Interviewer: Which surface does this nanobody cover on its target, the RES domain-containing protein from Meiothermus?

The target sequence: MAAPLVVWRVSALKHAATAFSGEGAALHPGRWNGRGTRVVYTSESLAVAMLEWLAYALNSRPGEPYVYFEVHLPPESVLELHPSSLPSDWNALPHPASTQDLGDAWVEGGDSAVLRVPSVVVPRAFHYLLNPGHPDFSRITWSDPQPLSFDSRLERLVEQARRRL

The starting nanobody: QVKLQESGGGLVQPGESLTLSCAVSVRGYRILRLGWYRQAPGKQREMVASIASSGRLKYLDSVKGRFTVSRDNTKNTVKLQMNSLKPEDTAIYYCNAIMTHGKYLGAYWGQGTQVTVSS

A model of the two together, with the target as the first chain:
């Protein structure tokens, strides 16, 4: 049996208890899911996960506490988005229907518990989407939530960006 | 290896009907979703209708009640029945398949078929 793949998730502390339910994404869709589709977003490294959060931090309340999770998943549970199937508008804002439809089809089809997709924010990095409705989701485990503090220089940059909006 | 081939497009008058058909030729692929997208000049491609392997149907709100998607698993085809056509339905219609093969998930597209509803 191959060693588990380690991936990472950042969440607001207030959502830590439901961080792996997929309900947050179902209510507020990400790039790879439509409304009503439960998906859990994780990243190949904590650094990638943190950068994803900073990209969305303009909509969070200042000073909101965050946590991170170390996530262990079986490598055999991972499907990969084929590079030739990456839609031409995949990096668009607002999030395009093309990538959301891919994620919805993957969840509904039930072919795997995990789908690897490219990160828009960090070139050459990947996110690992988790399907909480998949039977093999029970083979995925995660740490207790750990406190996450952003460096004060990063917090200042985010606050400065908020003032310009 | 993967081939999606649309047919059935054309020029029609408002209120008329068309049936689009797409033949899906694949080997060793598991089809998760088949569907139809459309793109009018200068606009973003949009999902029109889809049918999942589970049988679940999805429709663009503006076509609900007028369009029906169906799948014939014995012929491996997906069809779009378009009734009560309006000029706003004018677009190139693309067959789309979302499938898995080996360790990969992929999206596959036909070349498109023109539907024109005269004004």
């Amino acid at each position: 049996m191959a060693a588990p793949l380690v991936v990472w998730r950042v969440s607001a502390l207030k959502h830590a208890a439901t961080a792996f339910s997929g309900e947050g994404a179902a209510l507020h869709p990400g790039r790879w899911n439509g409304r009503g589709t439960r998906v859990v977003y994780t990243s190949e490294s904590l650094a990638v996960a943190m950068l994803e959060w900073l990209a969305y931090a303009l909509n969070s309340r200042p000073g909101e506490p965050y946590v991170y999770f170390e996530v262990h998943l079986p490598p055999e549970s991972v499907l990969e988005l084929h590079p030739s199937s990456l839609p031409s508008d995949w990096n668009a804002l607002p999030h395009p229907a093309s990538t959301q439809d891919l994620g919805d089809a993957w969840v509904e089809g039930g072919d795997s518990a995990v789908l690897r997709v490219p990160s828009v924010v960090v070139p050459r990095a990947f996110h690992y989407l988790l399907n909480p409705g998949h039977p093999d989701f029970s083979r995925i485990t995660w740490s207790d939530p750990q406190p996450l503090s952003f460096d004060s220089r990063l917090e200042r940059l985010v606050e400065q960006a908020r003032r310009r909006l | 290896q993967v081939k999606l081939q649309e047919s059935g497009g054309g020029l029609v008058q408002p209120g008329e009907s068309l049936t689009l058909s797409c033949a899906v030729s694949v080997r060793g692929y598991r089809i998760l979703r088949l569907g139809w997208y459309r793109q009018a000049p200068g606009k973003q491609r949009e999902m029109v209708a889809s049918i999942a392997s589970s049988g679940r149907l999805k429709y663009l709100d503006s076509v609900k009640g007028r369009f029906t998607v169906s799948r014939d698993n014995t012929k491996n085809t997906v069809k779009l029945q378009m009734n009560s056509l309006k000029p706003e339905d004018t677009a190139i219609y693309y067959c789309n398949a979302i499938m898995t093969h080996g360790k990969y998930l992929g999206a596959y597209w036909g070349q498109g078929t023109q539907v024109t509803v005269s004004s």

Designer: Mostly a helix carrying D101, D104, A105 and E108, the loop residue D111, and a strand edge around E80. The nanobody's CDR1 and CDR2 bring positive charges to this acidic surface, while CDR3 pairs with the strand. Numbering is sequential along each chain. All structures and binding outcomes here are computed, not measured.

Interviewer: Were the binder to carry R33L and K103S, how would it fare?

Designer: Likely on par with the start, which stays the best design so far. Binder residue 33 keeps touching target A105 but loses its salt bridge to E108. S103 gives up the bridge to target E80 while retaining the backbone hydrogen bond. Both charges seem dispensable here.

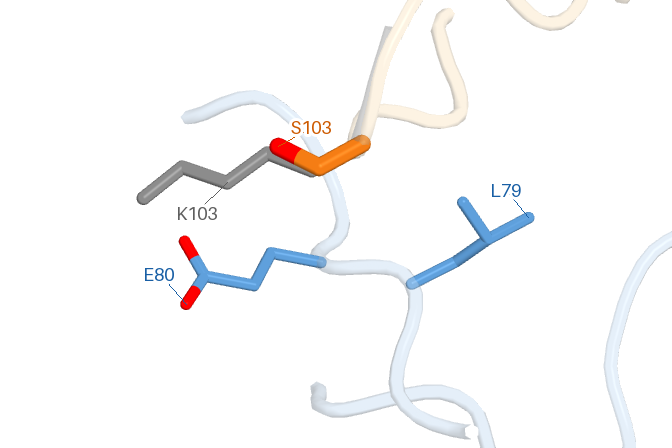
K103S beside target L79 and E80, with the old side chain gray, the new one orange and target residues blue. In every panel, a dashed line is a polar contact in that particular model; some don't hold up in repeat predictions, and the text doesn't count them.

Interviewer: Do L32K and K103H damage binding?

Designer: No, predicted binding is stable, and the start is retained. K32 trades contact with target A105 for a salt bridge to D111, while H103 keeps only its backbone bond to E80. Binder R30 and T100 lose hydrogen bonds, so gains and losses may cancel.

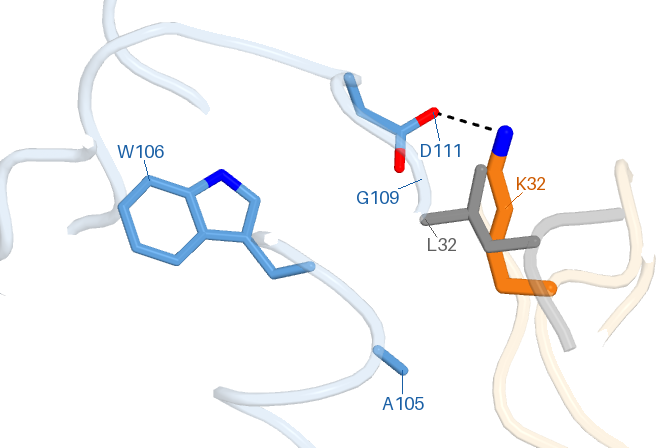
L32K near target A105, G109 and D111.

Interviewer: Rank T100F with A107L against the start.

Designer: The start is predicted to bind more strongly. F100 still touches target D111 but lacks threonine's hydrogen-bonding hydroxyl. L107 keeps its backbone bond to target S85 and reaches P87, yet binder R30 loses its bond to G109 and I98 leaves L102. The added bulk may disturb neighbors, though neither edit is isolated.

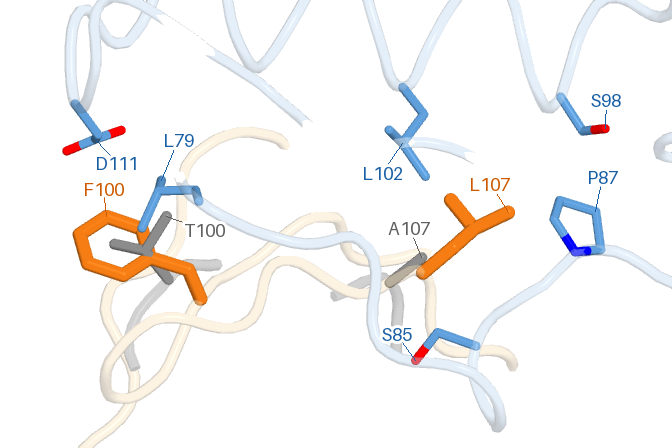
T100F and A107L with target S85, P87, L102 and D111.

Interviewer: A colleague thinks K103R with G106Y binds more poorly. Is that true?

Designer: No, it is predicted to bind more strongly and becomes the best design so far. R103 preserves the backbone bond and salt bridge to target E80. Where glycine only grazed target S85, Y106 rests against H82, and binder L105 gains contact with L81. A snugger fit along the strand plausibly helps, but the edits share the credit.

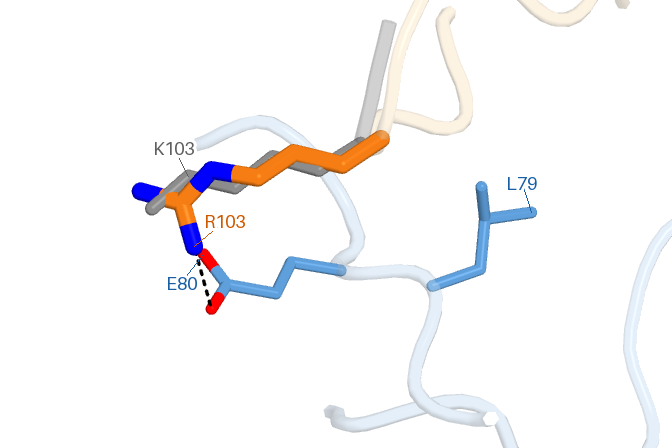
K103R beside target L79 and E80.

Interviewer: How would L32I with Y104G fare?

Designer: Likely worse than the best design so far, so both are dropped. I32 keeps target A105 and adds G109. Glycine removes the ring that lay against target E80 and H82, and binder L105 loses L102. I suspect the missing side chain and extra flexibility loosen CDR3.

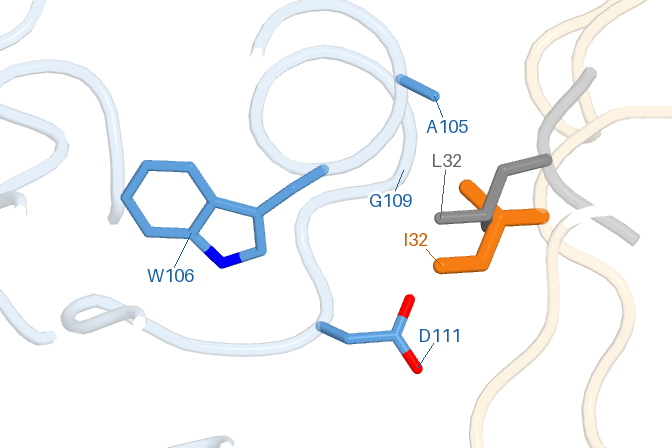
L32I near target A105, G109 and D111.

Interviewer: Assess whether L105P and A107G harm binding.

Designer: They do; predicted binding suffers greatly, and neither is kept. Binder L105 nestles among target L79, L81, L102 and L115, its backbone bonded to E80 and H82. Proline, lacking an amide hydrogen, loses that pairing and touches only L79 and L115 of those leucines. It bonds to S85 instead, which G107 now merely brushes. Binder R103 also lets go of E80, suggesting the strand pairing unravels.

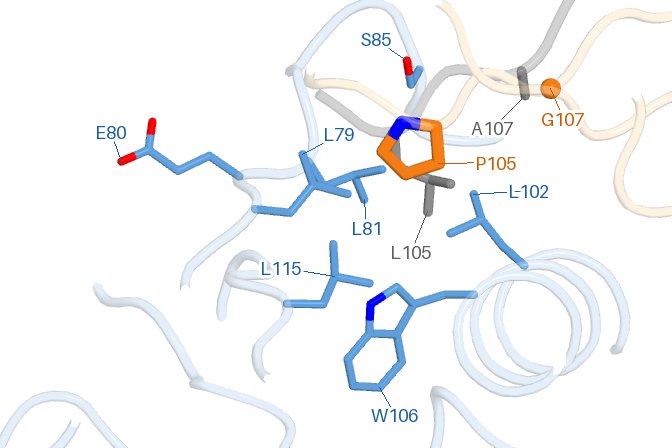
L105P and A107G with target E80, L81, S85 and L115.

Interviewer: Which binds more strongly, R103K with Y106V or the best design so far?

Designer: Neither; the predictions look equivalent, so R103 and Y106 stay. K103 holds target E80 through the backbone alone, and V106 touches H82 as tyrosine did. Apparently that contact needs no aromatic ring.

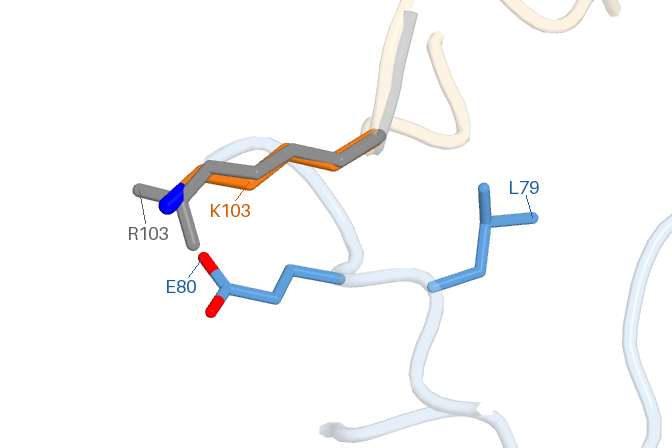
R103K beside target L79 and E80.

Interviewer: Is my colleague justified in expecting weaker binding from R33I with L105F?

Designer: No, predicted binding is comparable, and neither is adopted. I33 exchanges the salt bridge to target E108 for nonpolar contact, while binder K58 picks up a bridge there. F105 preserves the backbone pairing and leucine contacts and reaches target W106. Phenylalanine seems to fit in this setting.

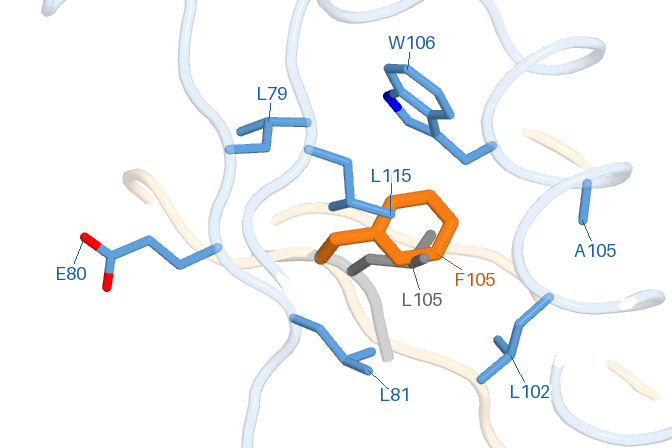
L105F among target L79, L81, L102, W106 and L115.

Interviewer: What if the binder carried R30N and Y104H?

Designer: It would likely be on par, leaving the best design so far unchanged. Binder R30's salt bridge to target D111 and hydrogen bond to G109 give way to an asparagine hydrogen bond with D111. H104 covers target E80 and H82 like tyrosine. A neutral polar link to D111 may suffice.

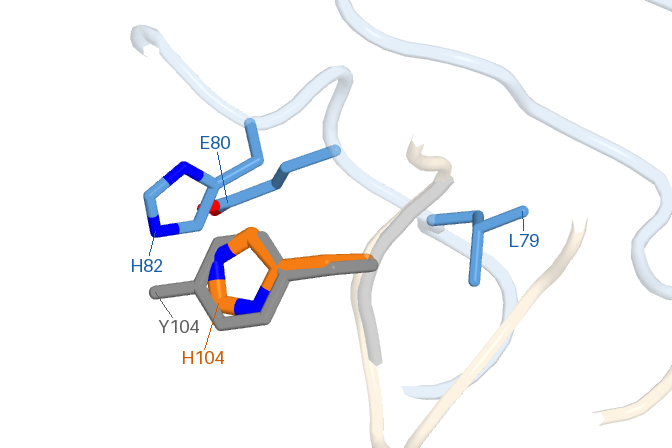
Y104H beside target E80 and H82.

Interviewer: Do R33N and A52R hurt binding?

Designer: No, predicted binding improves, and this variant becomes the best design so far. N33 surrenders the bridge to target E108 and hardly meets the helix. But where A52 scarcely reached E108, R52 lies along D104 and A105 and forms salt bridges with D101 and E108. That probably outweighs the hydrogen bonds lost by binder Y37 and S54, although R52 is never tried without N33.

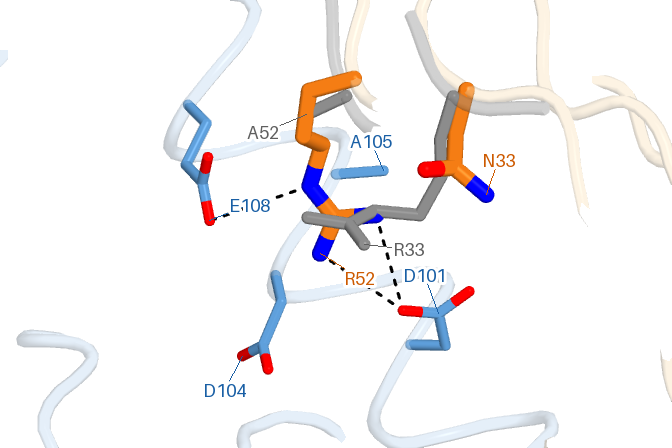
A52R and R33N facing target D101, D104, A105 and E108.

Interviewer: How does K58T with Y104L rank against that?

Designer: They look equivalent in the predictions, so neither edit is kept. T58 abandons lysine's bridges to target D101 and D104, and L104 keeps E80 but loses H82. Binder Y37 regains its bond to D101, and with R52 already serving that acidic patch, K58 may be redundant.

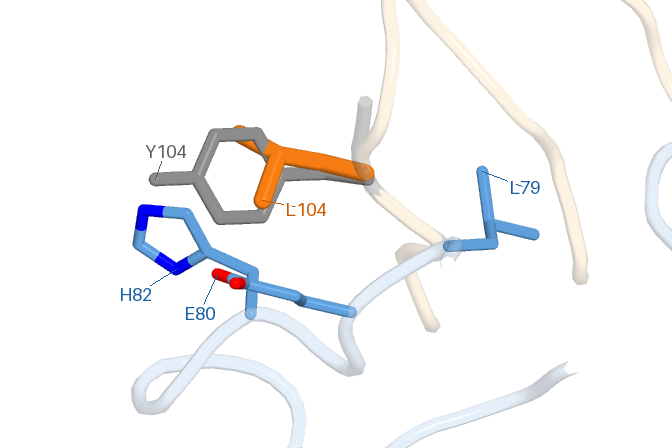
Y104L beside target E80 and H82.

Interviewer: My colleague expects R30Q with L105F to bind more poorly. Do you agree?

Designer: Yes, far more poorly by prediction, and both are discarded. Q30 loses the links to target G109 and D111. F105 keeps its backbone pairing but trades target L79 for W106, and binder R52 loses its bridge to D101. Since phenylalanine was tolerated earlier, I suspect Q30, or a poorer fit of F105 alongside R52.

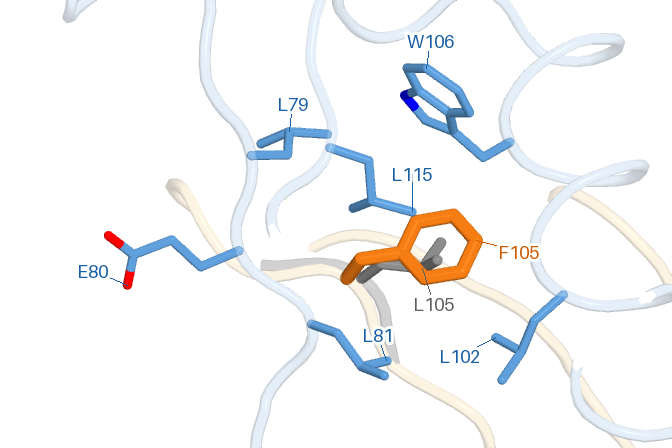
L105F among target L79, L81, L102, W106 and L115.

Interviewer: How would the binder fare with Y104L and L105K?

Designer: Likely far worse, so the best design so far stands. L104 again loses target H82, which was tolerated before, pointing to K105. Lysine keeps the backbone pairing and leucine contacts and even bridges to target D111. However, placing a charge among leucines probably costs more than that bridge returns.

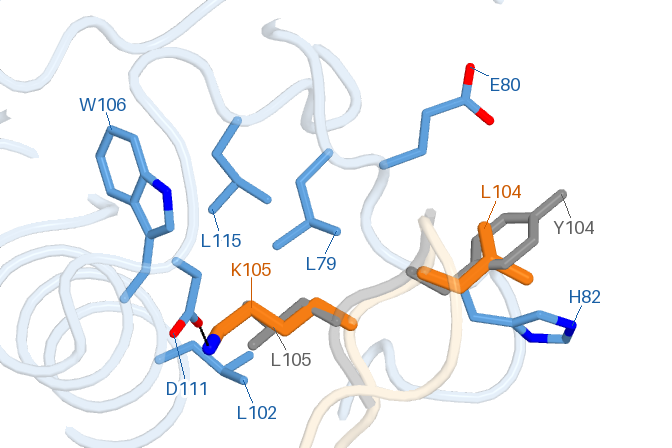
L105K and Y104L with target E80, H82, L102 and D111.

Interviewer: Are L32F and R56F damaging?

Designer: Yes, predicted binding falls sharply, and they are set aside. F32 moves from target A105 to G109 and D111, while binder R30 loses its links to both. F56 forfeits arginine's salt bridge to target E108 and finds no lasting partner. Either crowding or the lost charge could be responsible.

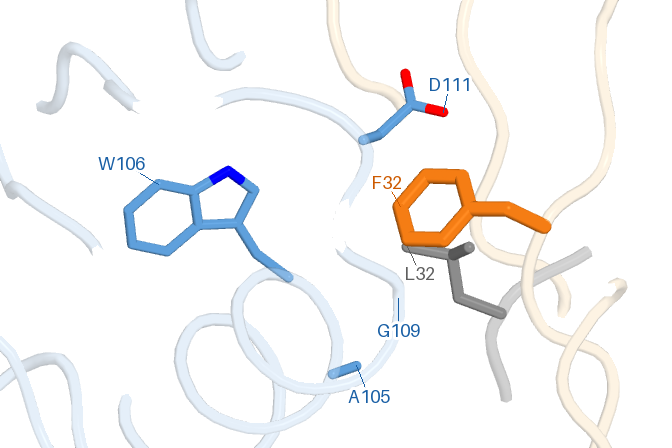
L32F near target A105, G109 and D111.

Interviewer: Rank Y104I with L105W against the best design so far.

Designer: The variant is predicted to be much weaker and goes no further. I104 retains target E80 and H82. W105 keeps the leucine contacts and backbone pairing and hydrogen bonds to target D111, but the nanobody settles in a different position, and its R30 loses G109 and D111. Tryptophan may be too large to fit without displacing the binder.

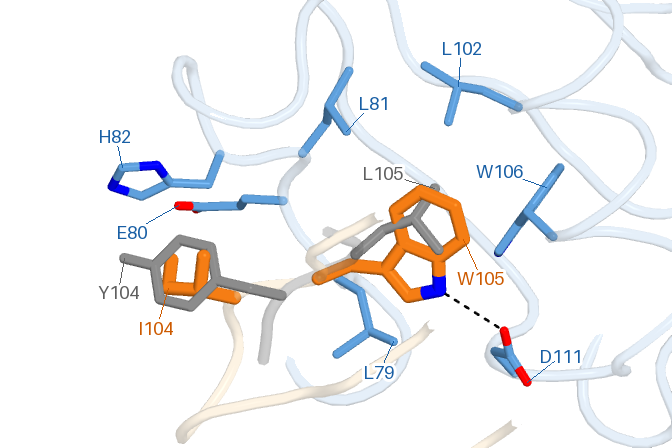
L105W and Y104I with target E80, H82, L102 and D111.

Interviewer: Would R30G with L32F bind more poorly, as my colleague believes?

Designer: Yes, the predicted drop is large, and neither carries forward. G30 has no side chain to hold target D111 or G109. F32 keeps target A105 and adds G109, evidently without compensating. Losing the D111 link is a plausible cause, but both variants with F32 fare badly, so the ring may contribute.

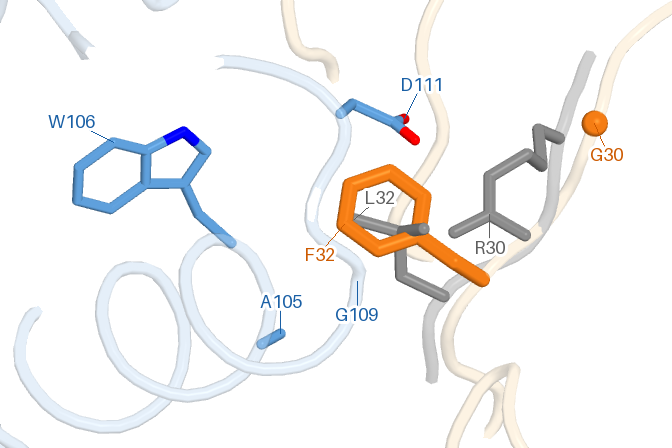
L32F and R30G near target A105, G109 and D111.

Interviewer: And were the binder to carry I98S and Y104M?

Designer: Likely on par, so the best design so far remains. M104 covers target E80 and H82 as tyrosine did. S98 gives up most of isoleucine's contact with target D101, L102 and A105, and the contacts don't explain why that costs so little.

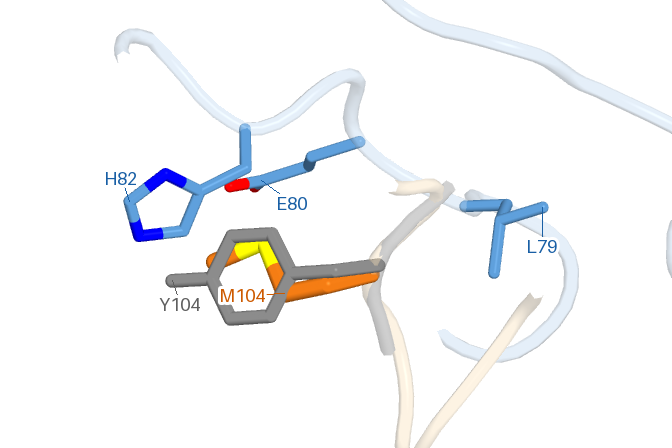
Y104M beside target E80 and H82.

Interviewer: Which design comes out best overall?

Designer: The one carrying R33N, A52R, K103R and G106Y. It is predicted to bind more strongly than the start, with a confidently modelled interface.

Its sequence: QVKLQESGGGLVQPGESLTLSCAVSVRGYRILNLGWYRQAPGKQREMVASIRSSGRLKYLDSVKGRFTVSRDNTKNTVKLQMNSLKPEDTAIYYCNAIMTHGRYLYAYWGQGTQVTVSS

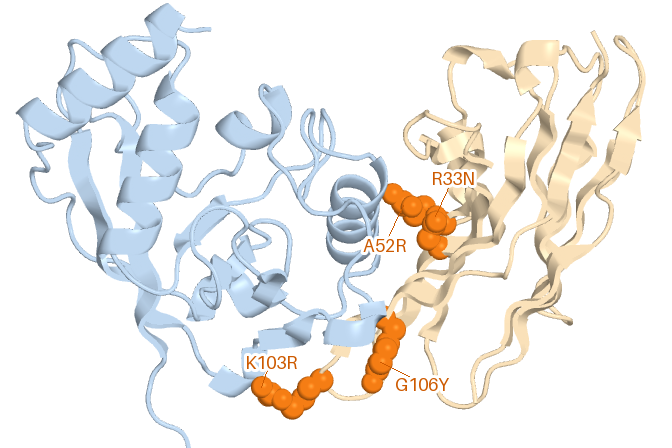
The final complex, with the target pale blue, the binder pale orange and side chains that differ from the start as orange spheres.

Interviewer: So what does this target want from a binder?

Designer: The predictions favor a CDR3 whose backbone pairs with target E80 and H82, with binder L105 seated among the target's leucines. Phenylalanine there is tolerated in only one setting, and variants with proline, lysine or tryptophan fare far worse. Binder position 103 is permissive, 104 accepts several sizeable side chains, and 106 does well with tyrosine or valine against H82.

Along the acidic helix, they favor binder R52, paired with N33, reaching target D101 and E108. R56 is prudent to keep, while K58 and I98 appear replaceable. Near target D111, they favor a side chain at binder position 30 that makes a polar link, arginine or asparagine, and threonine at 100. Though these edits are only seen in pairs, the predictions argue against glycine at 30 or 104, glutamine at 30, phenylalanine at 32, 56 or 100, and replacing A107 with leucine or glycine.